# Minibinder mutations against steroid delta-isomerase

The target is steroid delta-isomerase from Pseudomonadota.

Target sequence: MPDPKLMEAAVHAYVAAFAAGSADAVAAIYAENATVEDPIGSPVHTGREAVRAFYAESMKTGAKLTLEGPVRIAGDYAVFPFSVHLDYGGGPKRIDVIDTFRFDEANKVVEMRAFWGPSNMHGF

Starting binder: MTRAEYREELEAYITVILSFYLDVKRGKEAGAPEENIRKATFFFGILTSQLAGGLGKLEAHFSPEEVERIARRLLAELEQ

The two are predicted to dock like this:
């Protein structure tokens, strides 16, 4: 079983990586063969380099993340609500998201899924 | 989901996608920073990909011609 303390720390590192604008910091929480589906229904990014490249592009939006509640930990999953904040002209924009992280025995994220769509987007 | 519920979902996606298109178009006309245009373009791509991932469900309920009619109506509404 992955360690719950390290699982929660990975969620905080994920949020902090966006504050720093560091795609390398986000990639570091992932296993080499990890997958990211963000948002649900979009093509899956497979492997740490594809994952890093996706986050590098998303960070160019200037997005900053705010945790909106406690991290839920059950088994090898961490599940957490957060909001994405950005402004590229026309005023503040927000996306309300829930992520799931599934961890391996080395406490790396092997699967990430982000749940959001048009009904969760505000100010756009 | 009912056909009406599928249509409502389709219209929500198309509305947001078209809003990003108009943001890019109007931003270029107004001389918006290239960075802002690139940010809007990123979300346009993301939502388009998400809708495309659900295409099999749409094919069961809407022809391409129906989708085009919906999109043209919504674009006209957003431009007014």
């Amino acid at each position: 079983m992955p360690d719950p303390k390290l699982m929660e720390a990975a969620v905080h590192a994920y949020v902090a990586a966006f504050a720093a604008g560091s795609a390398d910091a986000v990639a570091a929480i992932y296993a080499e063969n990890a997958t990211v589906e963000d948002p649900i229904g979009s093509p899956v990014h497979t492997g740490r380099e594809a994952v890093r490249a996706f986050y590098a592009e998303s960070m160019k939006t200037g997005a900053k993340l705010t945790l909106e509640g406690p991290v839920r930990i059950a088994g090898d999953y961490a599940v957490f609500p957060f909001s994405v904040h950005l402004d590229y002209g026309g005023g503040p924009k927000r996306i309300d998201v829930i992520d799931t992280f599934r961890f391996d025995e080395a406490n790396k994220v092997v699967e990430m899924r982000a749940f959001w769509g048009p009904s969760n987007m505000h100010g756009f | 989901m009912t056909r009406a519920e599928y249509r409502e979902e389709l219209e929500a996606y198309i509305t947001v996608i078209l809003s990003f298109y108009l943001d890019v178009k109007r931003g270029k006309e107004a001389g918006a920073p290239e960075e802002n245009i690139r940010k809007a373009t990123f979300f346009f791509g993301i939502l388009t990909s998400q809708l495309a991932g659900g295409l099999g469900k749409l094919e069961a309920h809407f022809s391409p011609e129906e989708v085009e009619r919906i999109a043209r109506r919504l674009l006209a509404e957003l431009e007014q």

All structures and outcomes here are a computer model's predictions, not measurements.

## Leu47 to Tyr

Q: Leu47, on the binder's second helix, rests against target Trp116, Pro118 and Met121. How does tyrosine fare there?

A: The design ranks about level with the start, which stays the running best. The binder shifts, and Tyr47 meets target Ile95 and Trp116. Gained and lost contacts may cancel out.

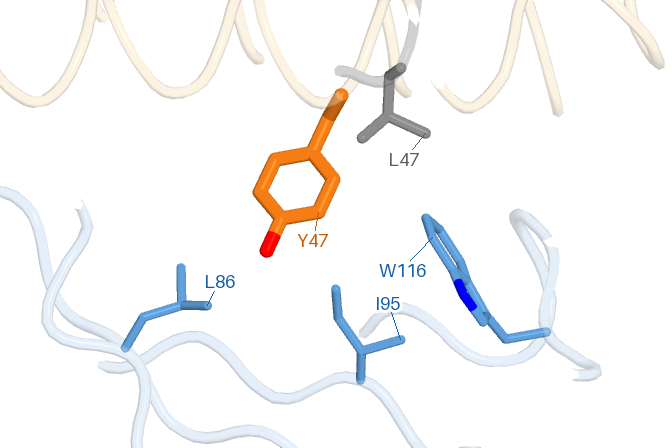
Leu47 to Tyr, with the old binder overlaid on the new pose: old side chain gray, new orange, and target Leu86, Ile95 and Trp116 blue. Here and below, any dashes link polar atoms that lie close in one sampled model; the description keeps to bonds found in a majority of the models.

## Gln50 to Val

Q: Second-helix Gln50 touches target Pro39 and hydrogen-bonds to the backbone of Ile40 and Trp116. What does valine do?

A: It ranks worse. The model cannot place the binder reliably, perhaps because valine's side chain cannot form those hydrogen bonds.

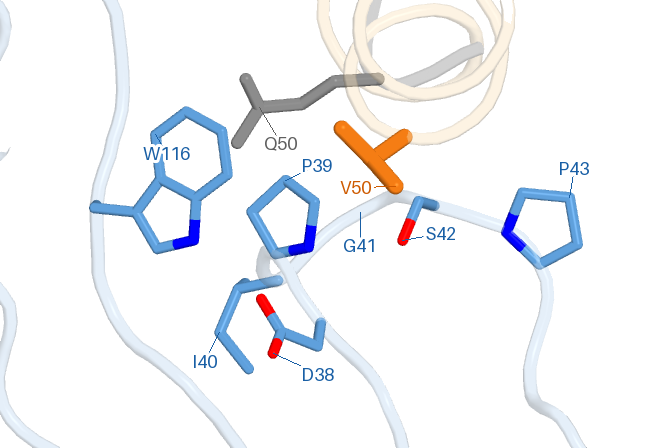
Gln50 to Val, overlaid on the earlier pose, near target Pro39, Ile40 and Trp116.

## Asp23 to Leu and Gly53 to Asn

Q: Asp23, on the binder's first helix, grazes target Tyr88, while Gly53, on the second, grazes target Gly41. What if they become leucine and asparagine?

A: The pair is predicted to be harmful. No dependable pose emerges, and neither mutation can be blamed alone.

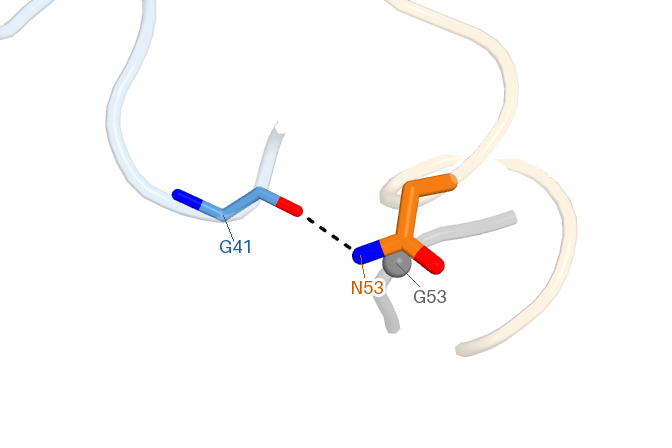
Gly53 to Asn beside target Gly41.

## Gly53 to Tyr

Q: Binder Gly53 only brushes target Gly41. What happens with tyrosine as the sole mutation?

A: The design ranks lower, and its placement is uncertain. A large ring may not fit so near this target loop.

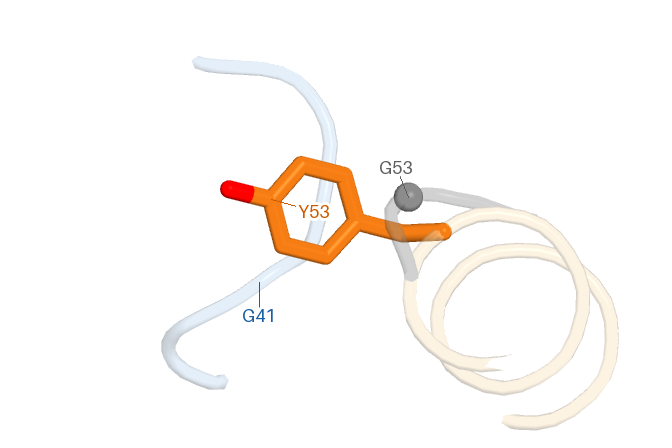
Gly53 to Tyr beside target Gly41.

## Ala12 to Trp and Gln50 to Leu

Q: First-helix Ala12 just reaches target Pro118, and binder Gln50 bonds to the target's backbone. How do tryptophan and leucine compare?

A: They rank far worse, with no reliable pose. Losing the glutamine's hydrogen bonds is a plausible cause, though the bulky tryptophan may contribute.

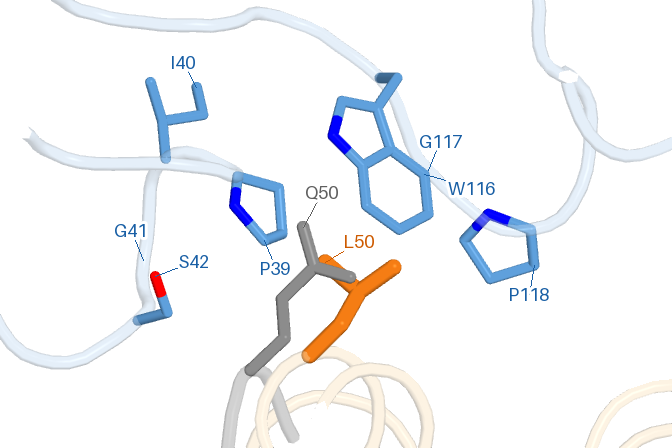
Gln50 to Leu near target Pro39, Ile40 and Trp116.

## Leu47 to Phe

Q: Binder Leu47 lies against target Trp116, Pro118 and Met121. What is the effect of phenylalanine?

A: The predicted effect is negative, and the model finds no convincing pose. Size alone cannot explain this, since tyrosine is tolerated in the same background.

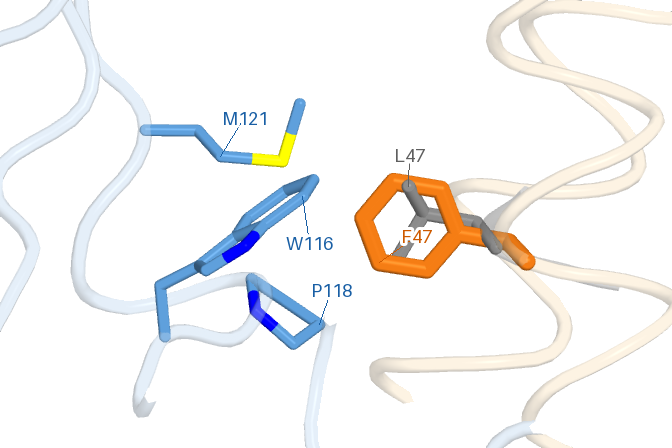
Leu47 to Phe near target Trp116, Pro118 and Met121.

## Ala12 to Gly

Q: Binder Ala12 skims target Pro118. What if it becomes glycine?

A: The mutation is predicted to be harmless, but is not kept. Gly12 still skims the proline, suggesting that the methyl group adds little.

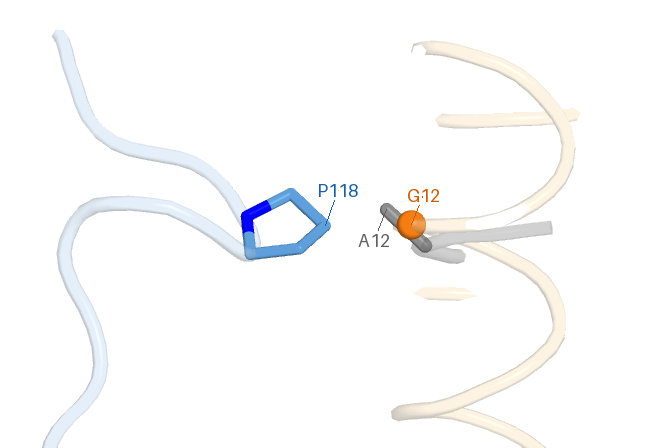
Ala12 to Gly beside target Pro118.

## Phe20 to Leu

Q: First-helix Phe20 presses against target Met121 and Phe124. How does leucine compare?

A: It ranks far better and becomes the running best. Leu20 only brushes target Tyr88 and Phe124, but binder Asp23 now rests against Tyr88 and hydrogen-bonds to it. Removing the ring may let the helix settle more comfortably.

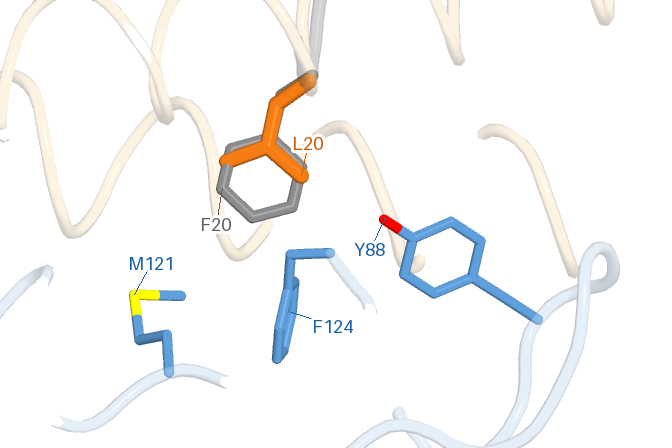
Phe20 to Leu near target Tyr88, Met121 and Phe124.

## Phe42 to Ala

Q: Second-helix Phe42 meets Glu57, Ser58 and Thr61 on a target helix. What follows from trimming it to alanine?

A: The design is predicted to bind much more tightly, so Ala42 joins Leu20 in the running best. Ala42 touches target Lys60 and Thr61, while binder Ile46 trades target Pro39 for Phe54 and Ser58. The ring probably crowds this polar stretch, whereas a methyl group lets the helices nest.

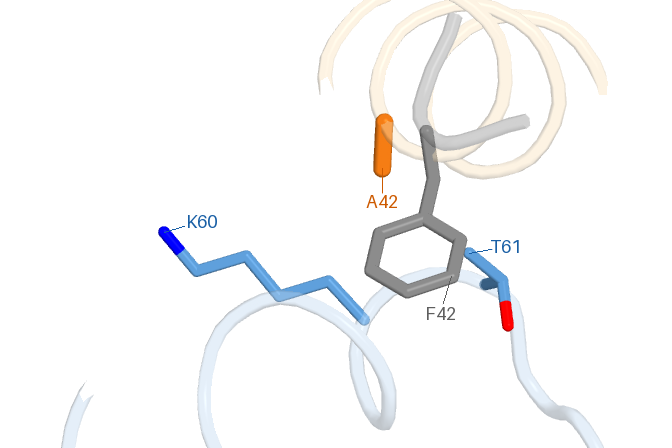
Phe42 to Ala near target Lys60 and Thr61, with the old binder overlaid on the new pose.

## Gln50 to Tyr

Q: Binder Gln50 now hydrogen-bonds to the backbone of target Asp38 and touches Pro39, Phe54 and Trp116. How does tyrosine fare?

A: It ranks far lower. Tyr50 keeps the packing partners but loses the hydrogen bond, which suggests that packing cannot replace the amide's polar contact.

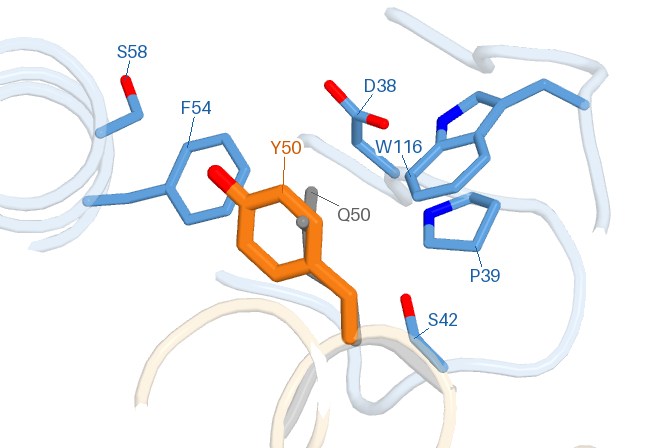
Gln50 to Tyr near target Asp38, Pro39, Phe54 and Trp116.

## Tyr13 to Gly and Leu47 to Tyr

Q: First-helix Tyr13 leans on target Pro118, and binder Leu47 on target Trp116 and Met121. What if they become glycine and tyrosine?

A: Much weaker binding is predicted. Tyr47 keeps the leucine's partners, but Gly13 hardly reaches Pro118. Lost packing and a more flexible helix are plausible causes, though neither mutation is tested alone in this background.

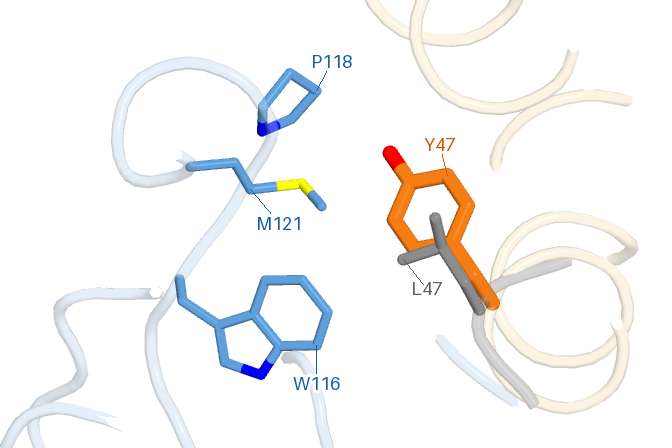
Leu47 to Tyr near target Trp116, Pro118 and Met121.

## Lys39 to Gln

Q: Second-helix Lys39 lies against target Thr61. What does glutamine do?

A: The ranking scarcely moves, and the running best stands. Gln39 keeps that contact, so the positive charge seems dispensable.

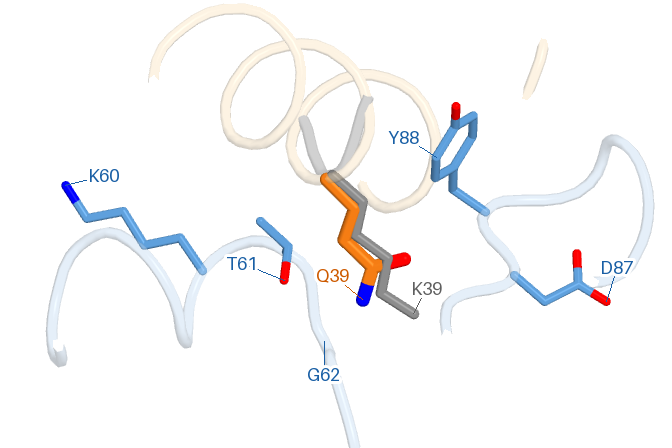
Lys39 to Gln near target Lys60, Thr61 and Tyr88.

## Asp23 to Gly and Lys39 to Asn

Q: Binder Asp23 touches and hydrogen-bonds to target Tyr88, while binder Lys39 meets target Thr61. How do glycine and asparagine compare?

A: The predicted effect is strongly negative. Gly23 makes no lasting contact, and Asn39 only grazes target Lys60, Thr61 and Tyr88. The lost hydrogen bond, the shorter reach at position 39, or both may be responsible.

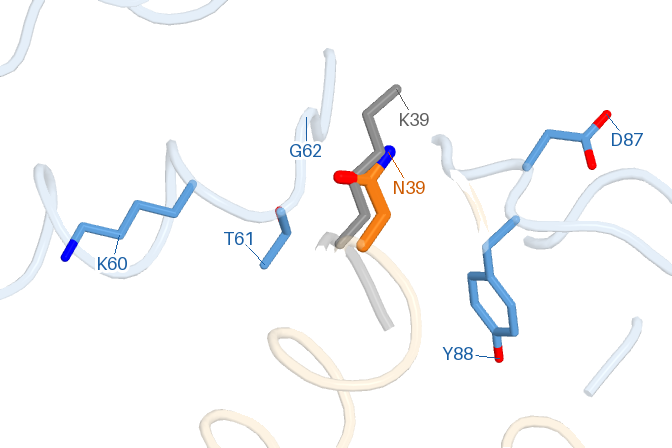
Lys39 to Asn near target Lys60, Thr61 and Tyr88.

## Phe43 to Ala and Gly53 to Thr

Q: Second-helix Phe43 sits among target Thr61, Leu86, Ile95 and Phe124, and binder Gly53 skims target Gly41. What happens with alanine and threonine?

A: The design ranks higher, and both mutations enter the running best. Ala43 touches target Thr61 and Tyr88, while Thr53 brushes target Gly41, Ser42 and Pro43. Binder Asp23 gains a salt bridge to target Lys93, and binder Leu47 trades target Met121 for Ile95. Less bulk at position 43 may ease the fit, and replacing glycine may steady the helix, but the two effects cannot be separated.

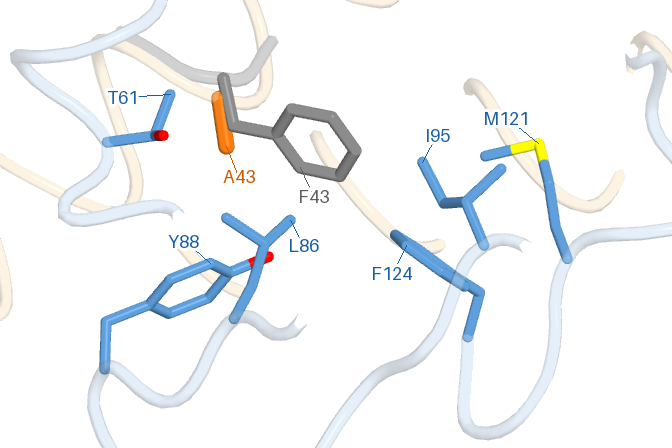
Phe43 to Ala among target Thr61, Leu86, Tyr88, Ile95 and Phe124.

## Lys39 to Arg

Q: Binder Lys39 now touches target Thr61 and Tyr88. How does arginine fare?

A: The predicted effect is neutral, so lysine stays. Arg39 keeps both partners and adds target Gly62. As with glutamine, a long polar side chain appears sufficient.

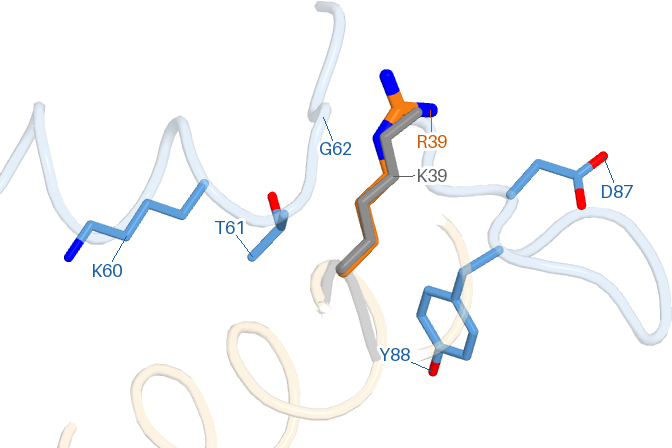
Lys39 to Arg near target Thr61, Gly62 and Tyr88.

## Leu20 to Ala

Q: Binder Leu20 rests on target Phe124. What if it shrinks to alanine?

A: The design ranks about the same, and leucine stays. Ala20 has no consistent target contact, but binder Val16 picks up Phe124, which may compensate.

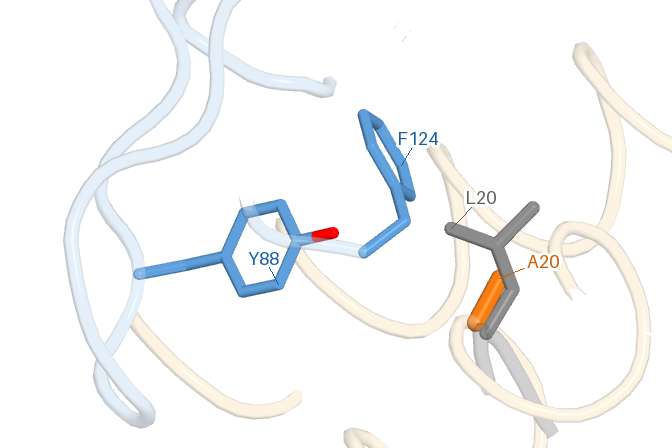
Leu20 to Ala near target Tyr88 and Phe124.

## The overall best: Phe20 to Leu, Phe42 to Ala, Phe43 to Ala and Gly53 to Thr

The design carrying these four mutations ranks far better than the start, and its interface is predicted with confidence.

Final binder: MTRAEYREELEAYITVILSLYLDVKRGKEAGAPEENIRKATAAFGILTSQLATGLGKLEAHFSPEEVERIARRLLAELEQ

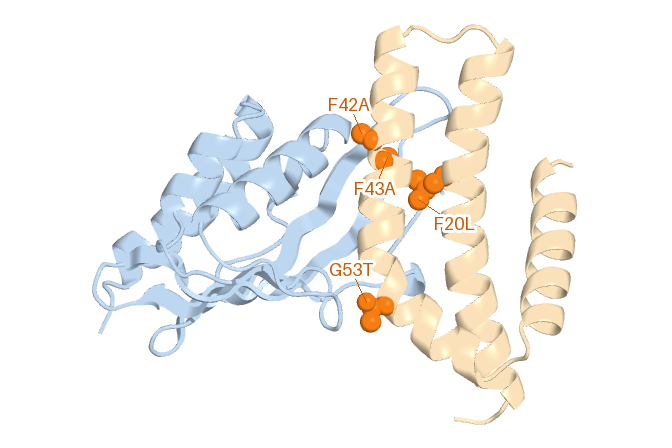
The final complex, with the target pale blue, the binder pale orange and side chains that differ from the start as orange spheres.

## What this target wants from a binder

The predictions favor glutamine at binder position 50, where it finally hydrogen-bonds to target Asp38 and packs against Pro39, Phe54 and Trp116. Aspartate at 23 offers another likely polar anchor, engaging target Tyr88 and Lys93, although it is never mutated alone.

Hydrophobic side chains supply much of the remaining modelled interface. Binder Tyr13 and Val16 cover target Pro118, binder Ile46 meets target Phe54, and binder Leu47 and Leu51 lie against target Trp116. Across the site, binder Asn36, Lys39 and Ala40 gather around target Tyr88.

Elsewhere the predictions favor modest bulk: alanine at 42, facing the target helix, and leucine or alanine at 20. Alanine at 43 and threonine at 53 are favored as a pair. Position 39 accepts a long polar side chain, whether lysine, glutamine or arginine.

The predictions argue against phenylalanine at 20 or 42, tyrosine at 53, and trading the amide at 50 for a hydrophobic or aromatic group. Rings at 47 bring no predicted gain, and glycine at 13 or 23 is suspect, though only on the evidence of paired mutations.